Side-chain changes in a minibinder against a hemerythrin-like protein

Target, a hemerythrin-like domain-containing protein from Pseudomonadota (possibly a single domain of it): METITTLLSQQHHDCDKLFAQTEASVATTQWERATTDFDRFLAAMEQHFTREEQILFPQVENHMGHTGGPTAVMRMEHEQMRQIFTEMAACITHSDQEQYLGLAETLLILMQQHNAKEEQILYPMSDNLLSHQFPALLEQLHQPGNKV

Starting design, a 93-residue minibinder: EQEEEKKEEEEFMENALKALEKFLDELFDDGTLDDKERKKFDKYIDEVEKIFKEAIESDDDDDIEEIFKNFWQKVFNIIDELFFFIFKRRRRR

Backbone model:
Amino acid sequence: METITTLLSQQHHDCDKLFAQTEASVATTQWERATTDFDRFLAAMEQHFTREEQILFPQVENHMGHTGGPTAVMRMEHEQMRQIFTEMAACITHSDQEQYLGLAETLLILMQQHNAKEEQILYPMSDNLLSHQFPALLEQLHQPGNKV
Amino acid sequence: EQEEEKKEEEEFMENALKALEKFLDELFDDGTLDDKERKKFDKYIDEVEKIFKEAIESDDDDDIEEIFKNFWQKVFNIIDELFFFIFKRRRRR
């Protein structure tokens, strides 16, 4: 049975795979491929973040009655990662392998910690509290997010 | 309205504690954490449980918002520490 946890954790796995593909292209200095792979990674990450920021997090925040709880931490970490994405894009544009791989090490740790907090805490918590909305809510989380 | 929102946040907090304990159980059962390490993280969970009890007992709206914020920060710090610890152990192998 599909849940918030299983649906969004699969999106994390899909993003992890694209991240690894991009790192491989950079490590072998295949810059045209690295550009394509990074663009796919970035699109997948932004799609995932947008689903959370526009659908999941507001549902949690509405139930809590404020925005200063766990979703504030997640939103801040999304912005941290977006800043790193910008730096990594510049590295690909300038064919800077060493800088890209250093940023990728940092991003890997941040993604793993971030994803763990969601998968172990936020997603199961959300499943417990939002399951009465699951047909409609889960359908929304499958749809392409709106870019702002 | 504020009492209903407090009850809903307390439910979120309770669910988060259950999820965190389940995660620690899983890491202990699969051998990722040993007995000493599990006891260390149990002490961190005891601290978070005290914050939860403080939230339940509070009747001051301004005070309780800070207690909620502190609770979520502590829960997420435990997850960050667990992953830092796991990474450190992998590097020693």

The site was mostly helical, spanning target residues around H63 to M74 and I109 to L129. Binder helix 1 placed F12 against target H63, M64, M125 and L129. Binder helix 3 laid W72, F76, I79, F83 and F87 along a path from target M64 past I121 to I109. All structures and binding effects described here were predicted by a model, and experiments might show something different. Below, residues belong to the binder unless assigned to the target.

1. E8N and L20K, both in helix 1, gave a far poorer predicted binder than the starting design, which remained the current lead. E8 had rested against target H63 and L20 against target I121, but their replacements only grazed those residues. V75 also lost its contact with target I121. A charge beside that hydrophobic side chain was a plausible cause, although neither change was tested alone.

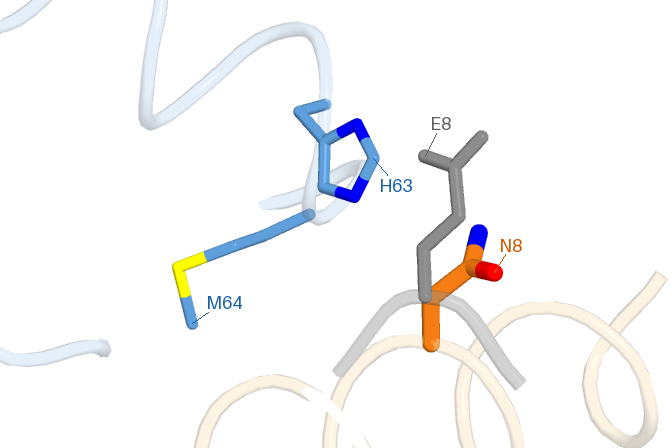
E8N beside target H63 and M64, with the old side chain gray, the new one orange and target residues blue. In every panel, a dashed line is a polar contact in that particular model; the text goes by what most predictions agree on, which may be fewer bonds.

2. N15D in helix 1 left the ranking about level and was not kept. Asparagine had lightly brushed target M125, N128 and L129, and aspartate brushed only the first two. So loose a contact apparently left room for a negative charge.

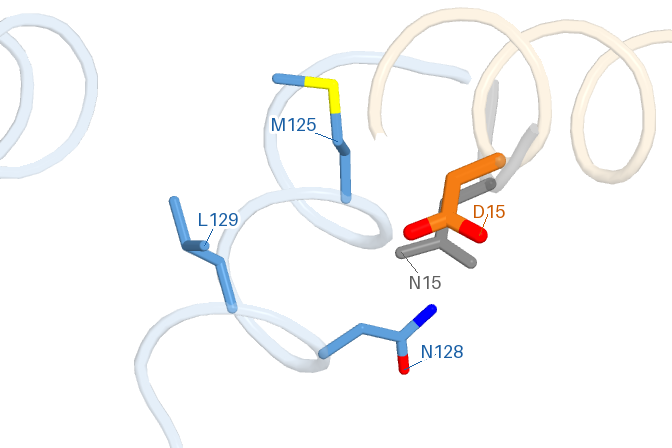
N15D with target M125, N128 and L129.

3. E5I and A19L in helix 1 were computed to be favorable, and this candidate became the current lead. Where alanine had reached only target I121, leucine covered target I121, P124 and M125. I5 made less contact with target G65 than E5 had, and E8 and E9 lost packing nearby. Fuller coverage of the hydrophobic patch by L19 was the likelier explanation, though it was not isolated.

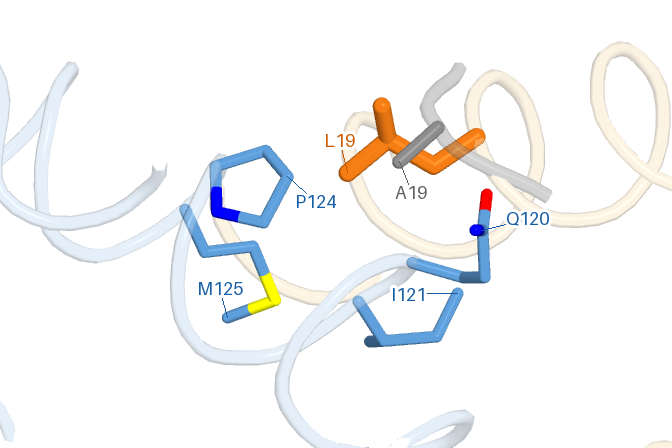
A19L with target Q120, I121, P124 and M125.

4. F23M in helix 1, with E65Q, F76Q and I79L in helix 3, ranked far worse than the current lead. The F76 ring had lain among target P70, V73, M74, K117 and I121, of which glutamine retained only V73. L79 lost target A116, M23 scarcely reached target Q120, and D80 no longer packed against target Q113 and K117. A polar side chain in the ring's largely nonpolar site probably mattered, but the other changes may have contributed.

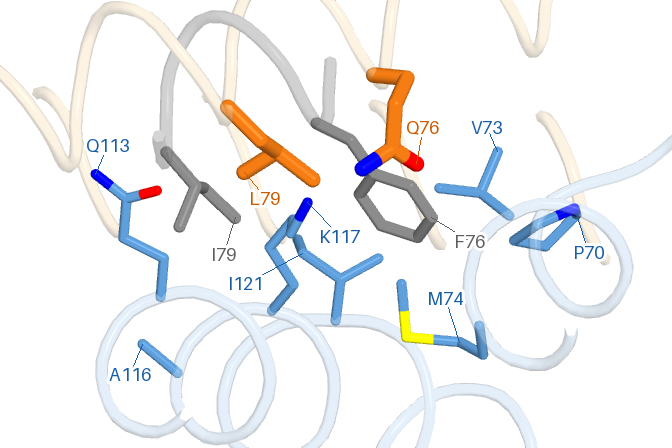
F76Q and I79L with target P70, V73, M74, A116, K117 and I121.

5. I79V in helix 3 was computed to be neutral and was not adopted. The shorter valine kept target A116 and K117 but lost target I121, while N15 gained a hydrogen bond to target N128. A smaller branched hydrophobic residue seemed sufficient here.

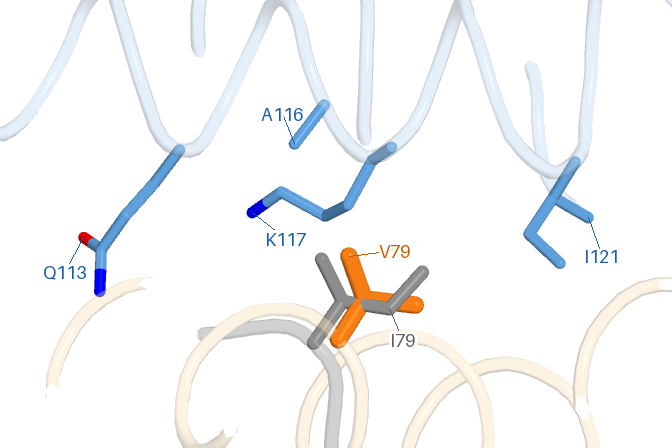
I79V with target A116, K117 and I121.

6. D80T in helix 3 ranked alongside the current lead, which stood. Aspartate had contacted target Q113 and formed a salt bridge with target K117, but it also sat near the like charge of target E77. Threonine made just a hydrogen bond to target K117. Relief of repulsion may have offset the lost attraction.

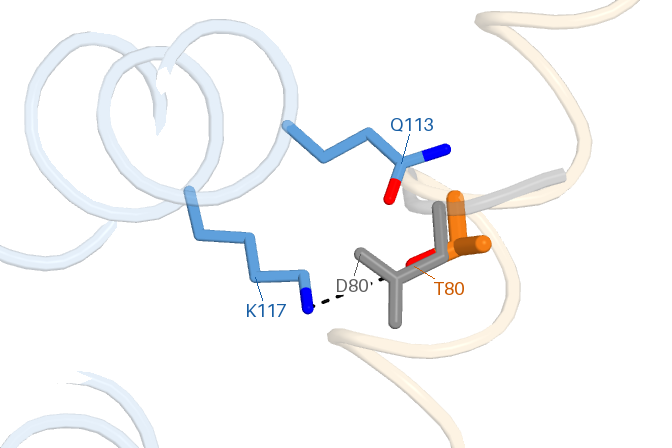
D80T with target Q113 and K117.

7. W72Y and F76E in helix 3 were far inferior by the score. W72 had covered target M64, G69, P70 and M125, next to the patch occupied by F76. The candidate could not be placed reliably on the target, so its new contacts were unknown. Shrinking one aromatic residue and replacing the other with a charge presumably disrupted the hydrophobic center of the interface.

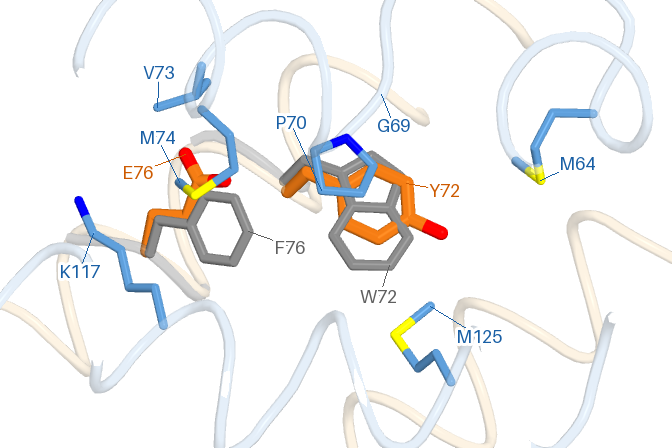
W72Y and F76E with target M64, P70, V73, M74, K117 and M125.

8. A16L in helix 1 and F83M in helix 3 produced a poorer predicted binder. L16 settled against target I121, and M83 added target Q113 to the phenylalanine's contacts with target Q112 and A116. Despite further gains at target G68, F12 lost target M64 and L129, and E9 lost its hydrogen bond to target H66. Extra bulk at position 16 may have displaced helix 1, although the pair was not separated.

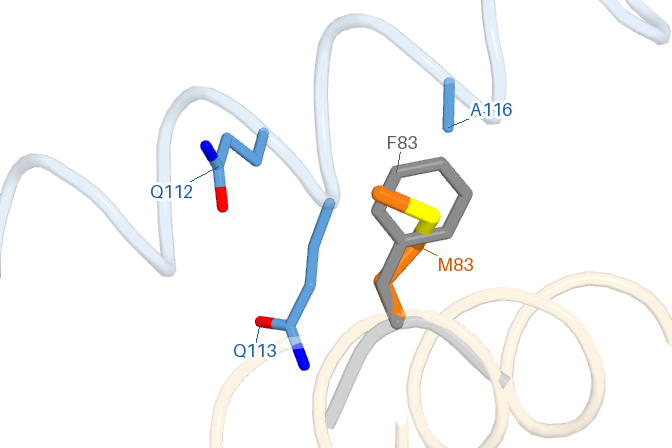
F83M with target Q112, Q113 and A116.

9. E9K and F23I in helix 1, with F68A and D80T in helix 3, were about equal to the current lead by the score and were dropped. Position 9 traded a hydrogen bond to target H66 for packing against target M64. I23 had little contact with target Q120, A68 stayed marginal, and T80 lacked the salt bridge. New contacts from E8, F12 and L20, to target H63, P70 and I121 respectively, may have compensated.

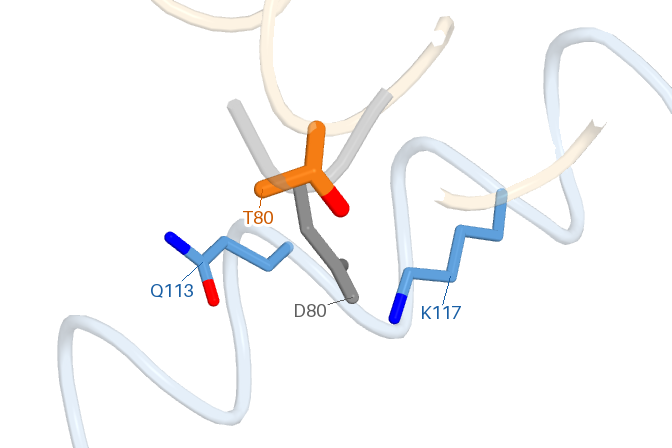
D80T with target Q113 and K117.

10. F83E in helix 3 ranked better and was carried forward. Phenylalanine had lain against target Q112 and A116, whereas glutamate lay against target Q113 and A116. F84 gained contact with target I109, and F87 lost target Q112. This glutamine-lined surface may accommodate a polar residue more readily than a large ring, but no new salt bridge or hydrogen bond appeared to explain the gain.

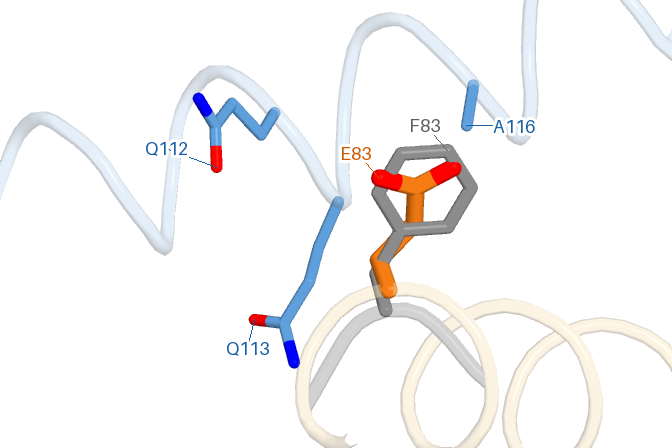
F83E with target Q112, Q113 and A116.

11. N77S, I79V, E83I and F87Q, all in helix 3, made no appreciable difference to the ranking and were not retained. Position 77 had no stable target contact before or after, and V79 again lost target I121. I83 added target Q112, while Q87 exchanged packing against target L108 and I109 for a hydrogen bond to target Q112. In this combination, at least, position 83 did not need a charge.

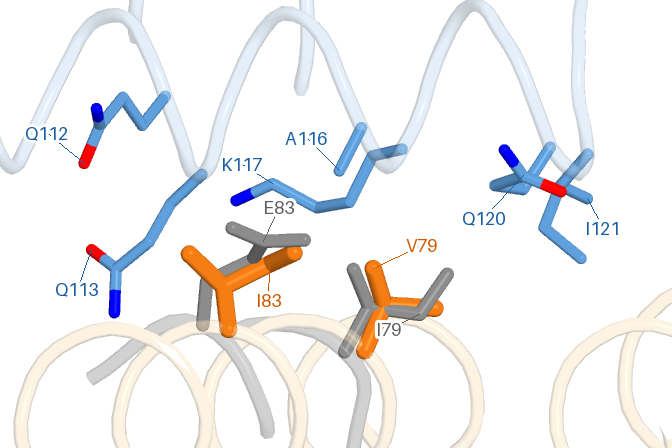
I79V and E83I with target Q112, Q113, A116, K117 and I121.

12. E26R in helix 1 and I79V in helix 3 gave a comparable predicted binder, leaving the current lead in place. Arginine formed a hydrogen bond to target Q120, which glutamate had only skimmed, and valine behaved as before. Since I79V alone had been neutral, the added bond appeared to be worth little.

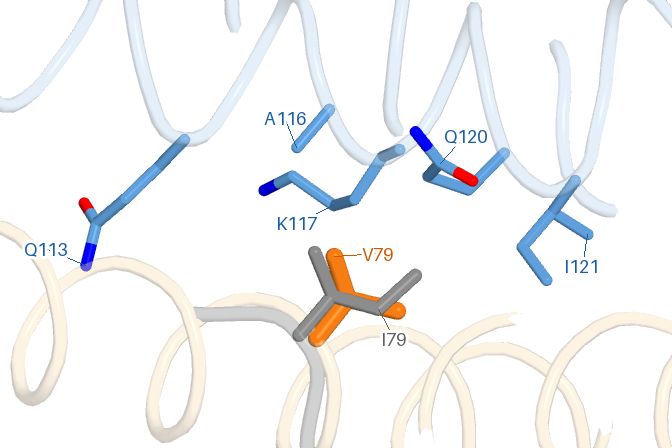
I79V with target A116, K117, Q120 and I121.

13. F76L and F84Q in helix 3 were computed to be about neutral and were set aside. Leucine held target P70, V73 and K117 but lost target M74 and I121, and V75 picked up the latter. Q84 largely withdrew from target I109. The contrast with candidates 4 and 7 suggested that hydrophobicity mattered more than aromaticity at position 76.

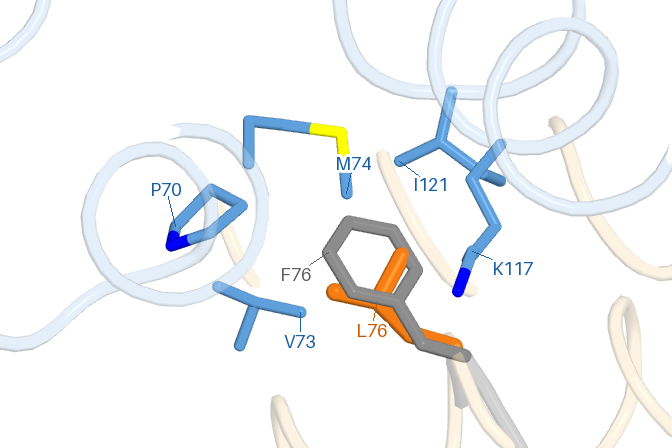
F76L with target P70, V73, M74, K117 and I121.

14. E65K in helix 3 ranked about the same and was not kept. Neither side chain had a persistent contact with the target, which probably explained why reversing the charge mattered so little.

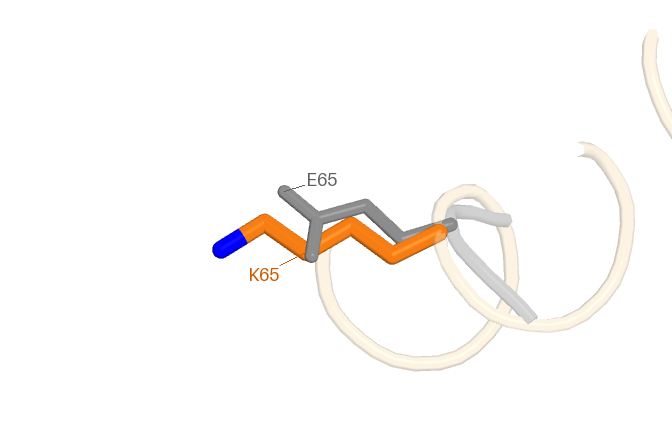
E65K, with no target residue near enough to be drawn.

15. N15D in helix 1 and D80S in helix 3 matched the current lead by the score and did not replace it. D15 remained peripheral. Serine preserved the contacts with target Q113 and substituted a hydrogen bond for the salt bridge to target K117. As with threonine, the charge at position 80 appeared dispensable.

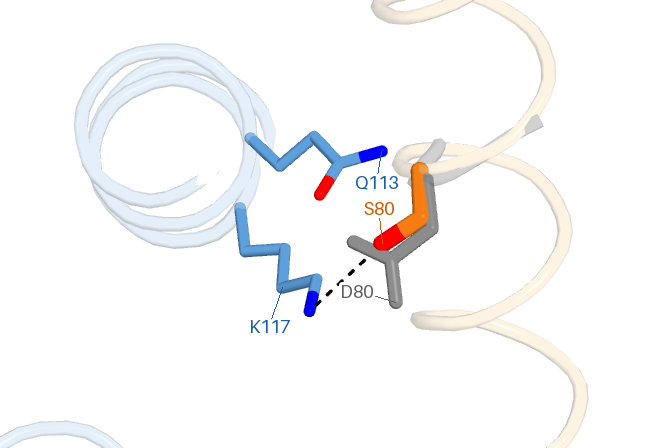
D80S with target Q113 and K117.

16. E8T, E9K, F12Y and E26L, all in helix 1, were superior by the score and were adopted. Tyrosine kept the ring's contacts with target H63, M64, M125 and L129 and added a hydrogen bond to target H63, against which T8 now also packed. K9 leaned on target H66 in place of a hydrogen bond, and L26 made no lasting contact. N15 drew closer to target M125 and hydrogen-bonded to target N128. A closer fit around target H63 was a plausible cause, but no single change could be credited.

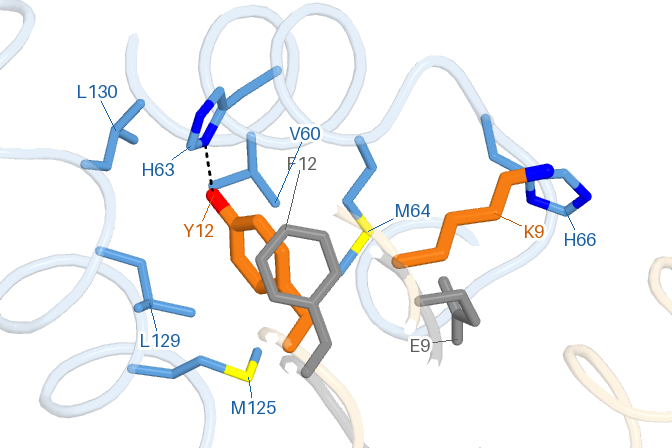
F12Y and E9K with target H63, M64, H66, M125 and L129.

Candidate 16 was the best overall, carrying E5I, E8T, E9K, F12Y, A19L, E26L and F83E. It ranked far better than the starting design, and its interface was predicted with confidence.

Final design: EQEEIKKTKEEYMENALKLLEKFLDLLFDDGTLDDKERKKFDKYIDEVEKIFKEAIESDDDDDIEEIFKNFWQKVFNIIDELEFFIFKRRRRR

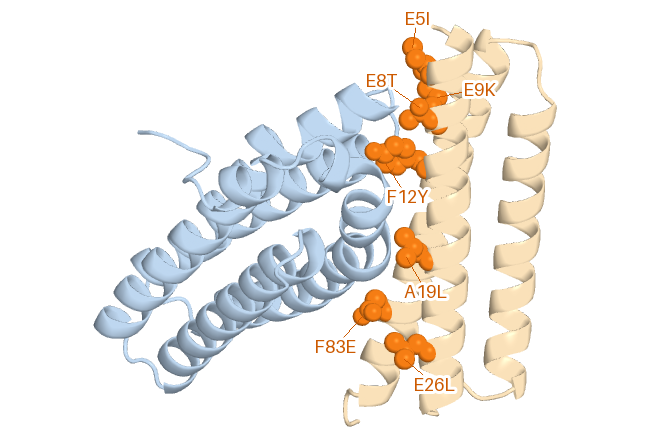
The final complex, with the target pale blue, the binder pale orange and side chains that differ from the start as orange spheres.

Overall, the predictions favored hydrophobic coverage of target M64, P70, V73, I121 and M125. On helix 1, this meant an aromatic residue at position 12, with tyrosine also able to hydrogen-bond to target H63, and leucine at 19. On helix 3, it meant tryptophan at 72, phenylalanine or leucine at 76, and isoleucine or valine at 79. Most of these preferences were inferred from combined changes. Beside target Q113, glutamate was preferred to phenylalanine at 83, while aspartate, threonine and serine all served at 80. Charge changes at 15, 26 and 65 offered little in candidates 2, 12 and 14. The predictions argued against lysine at 20, polar or charged residues at 76, particularly with a smaller ring at 72, and the pairing of leucine at 16 with methionine at 83.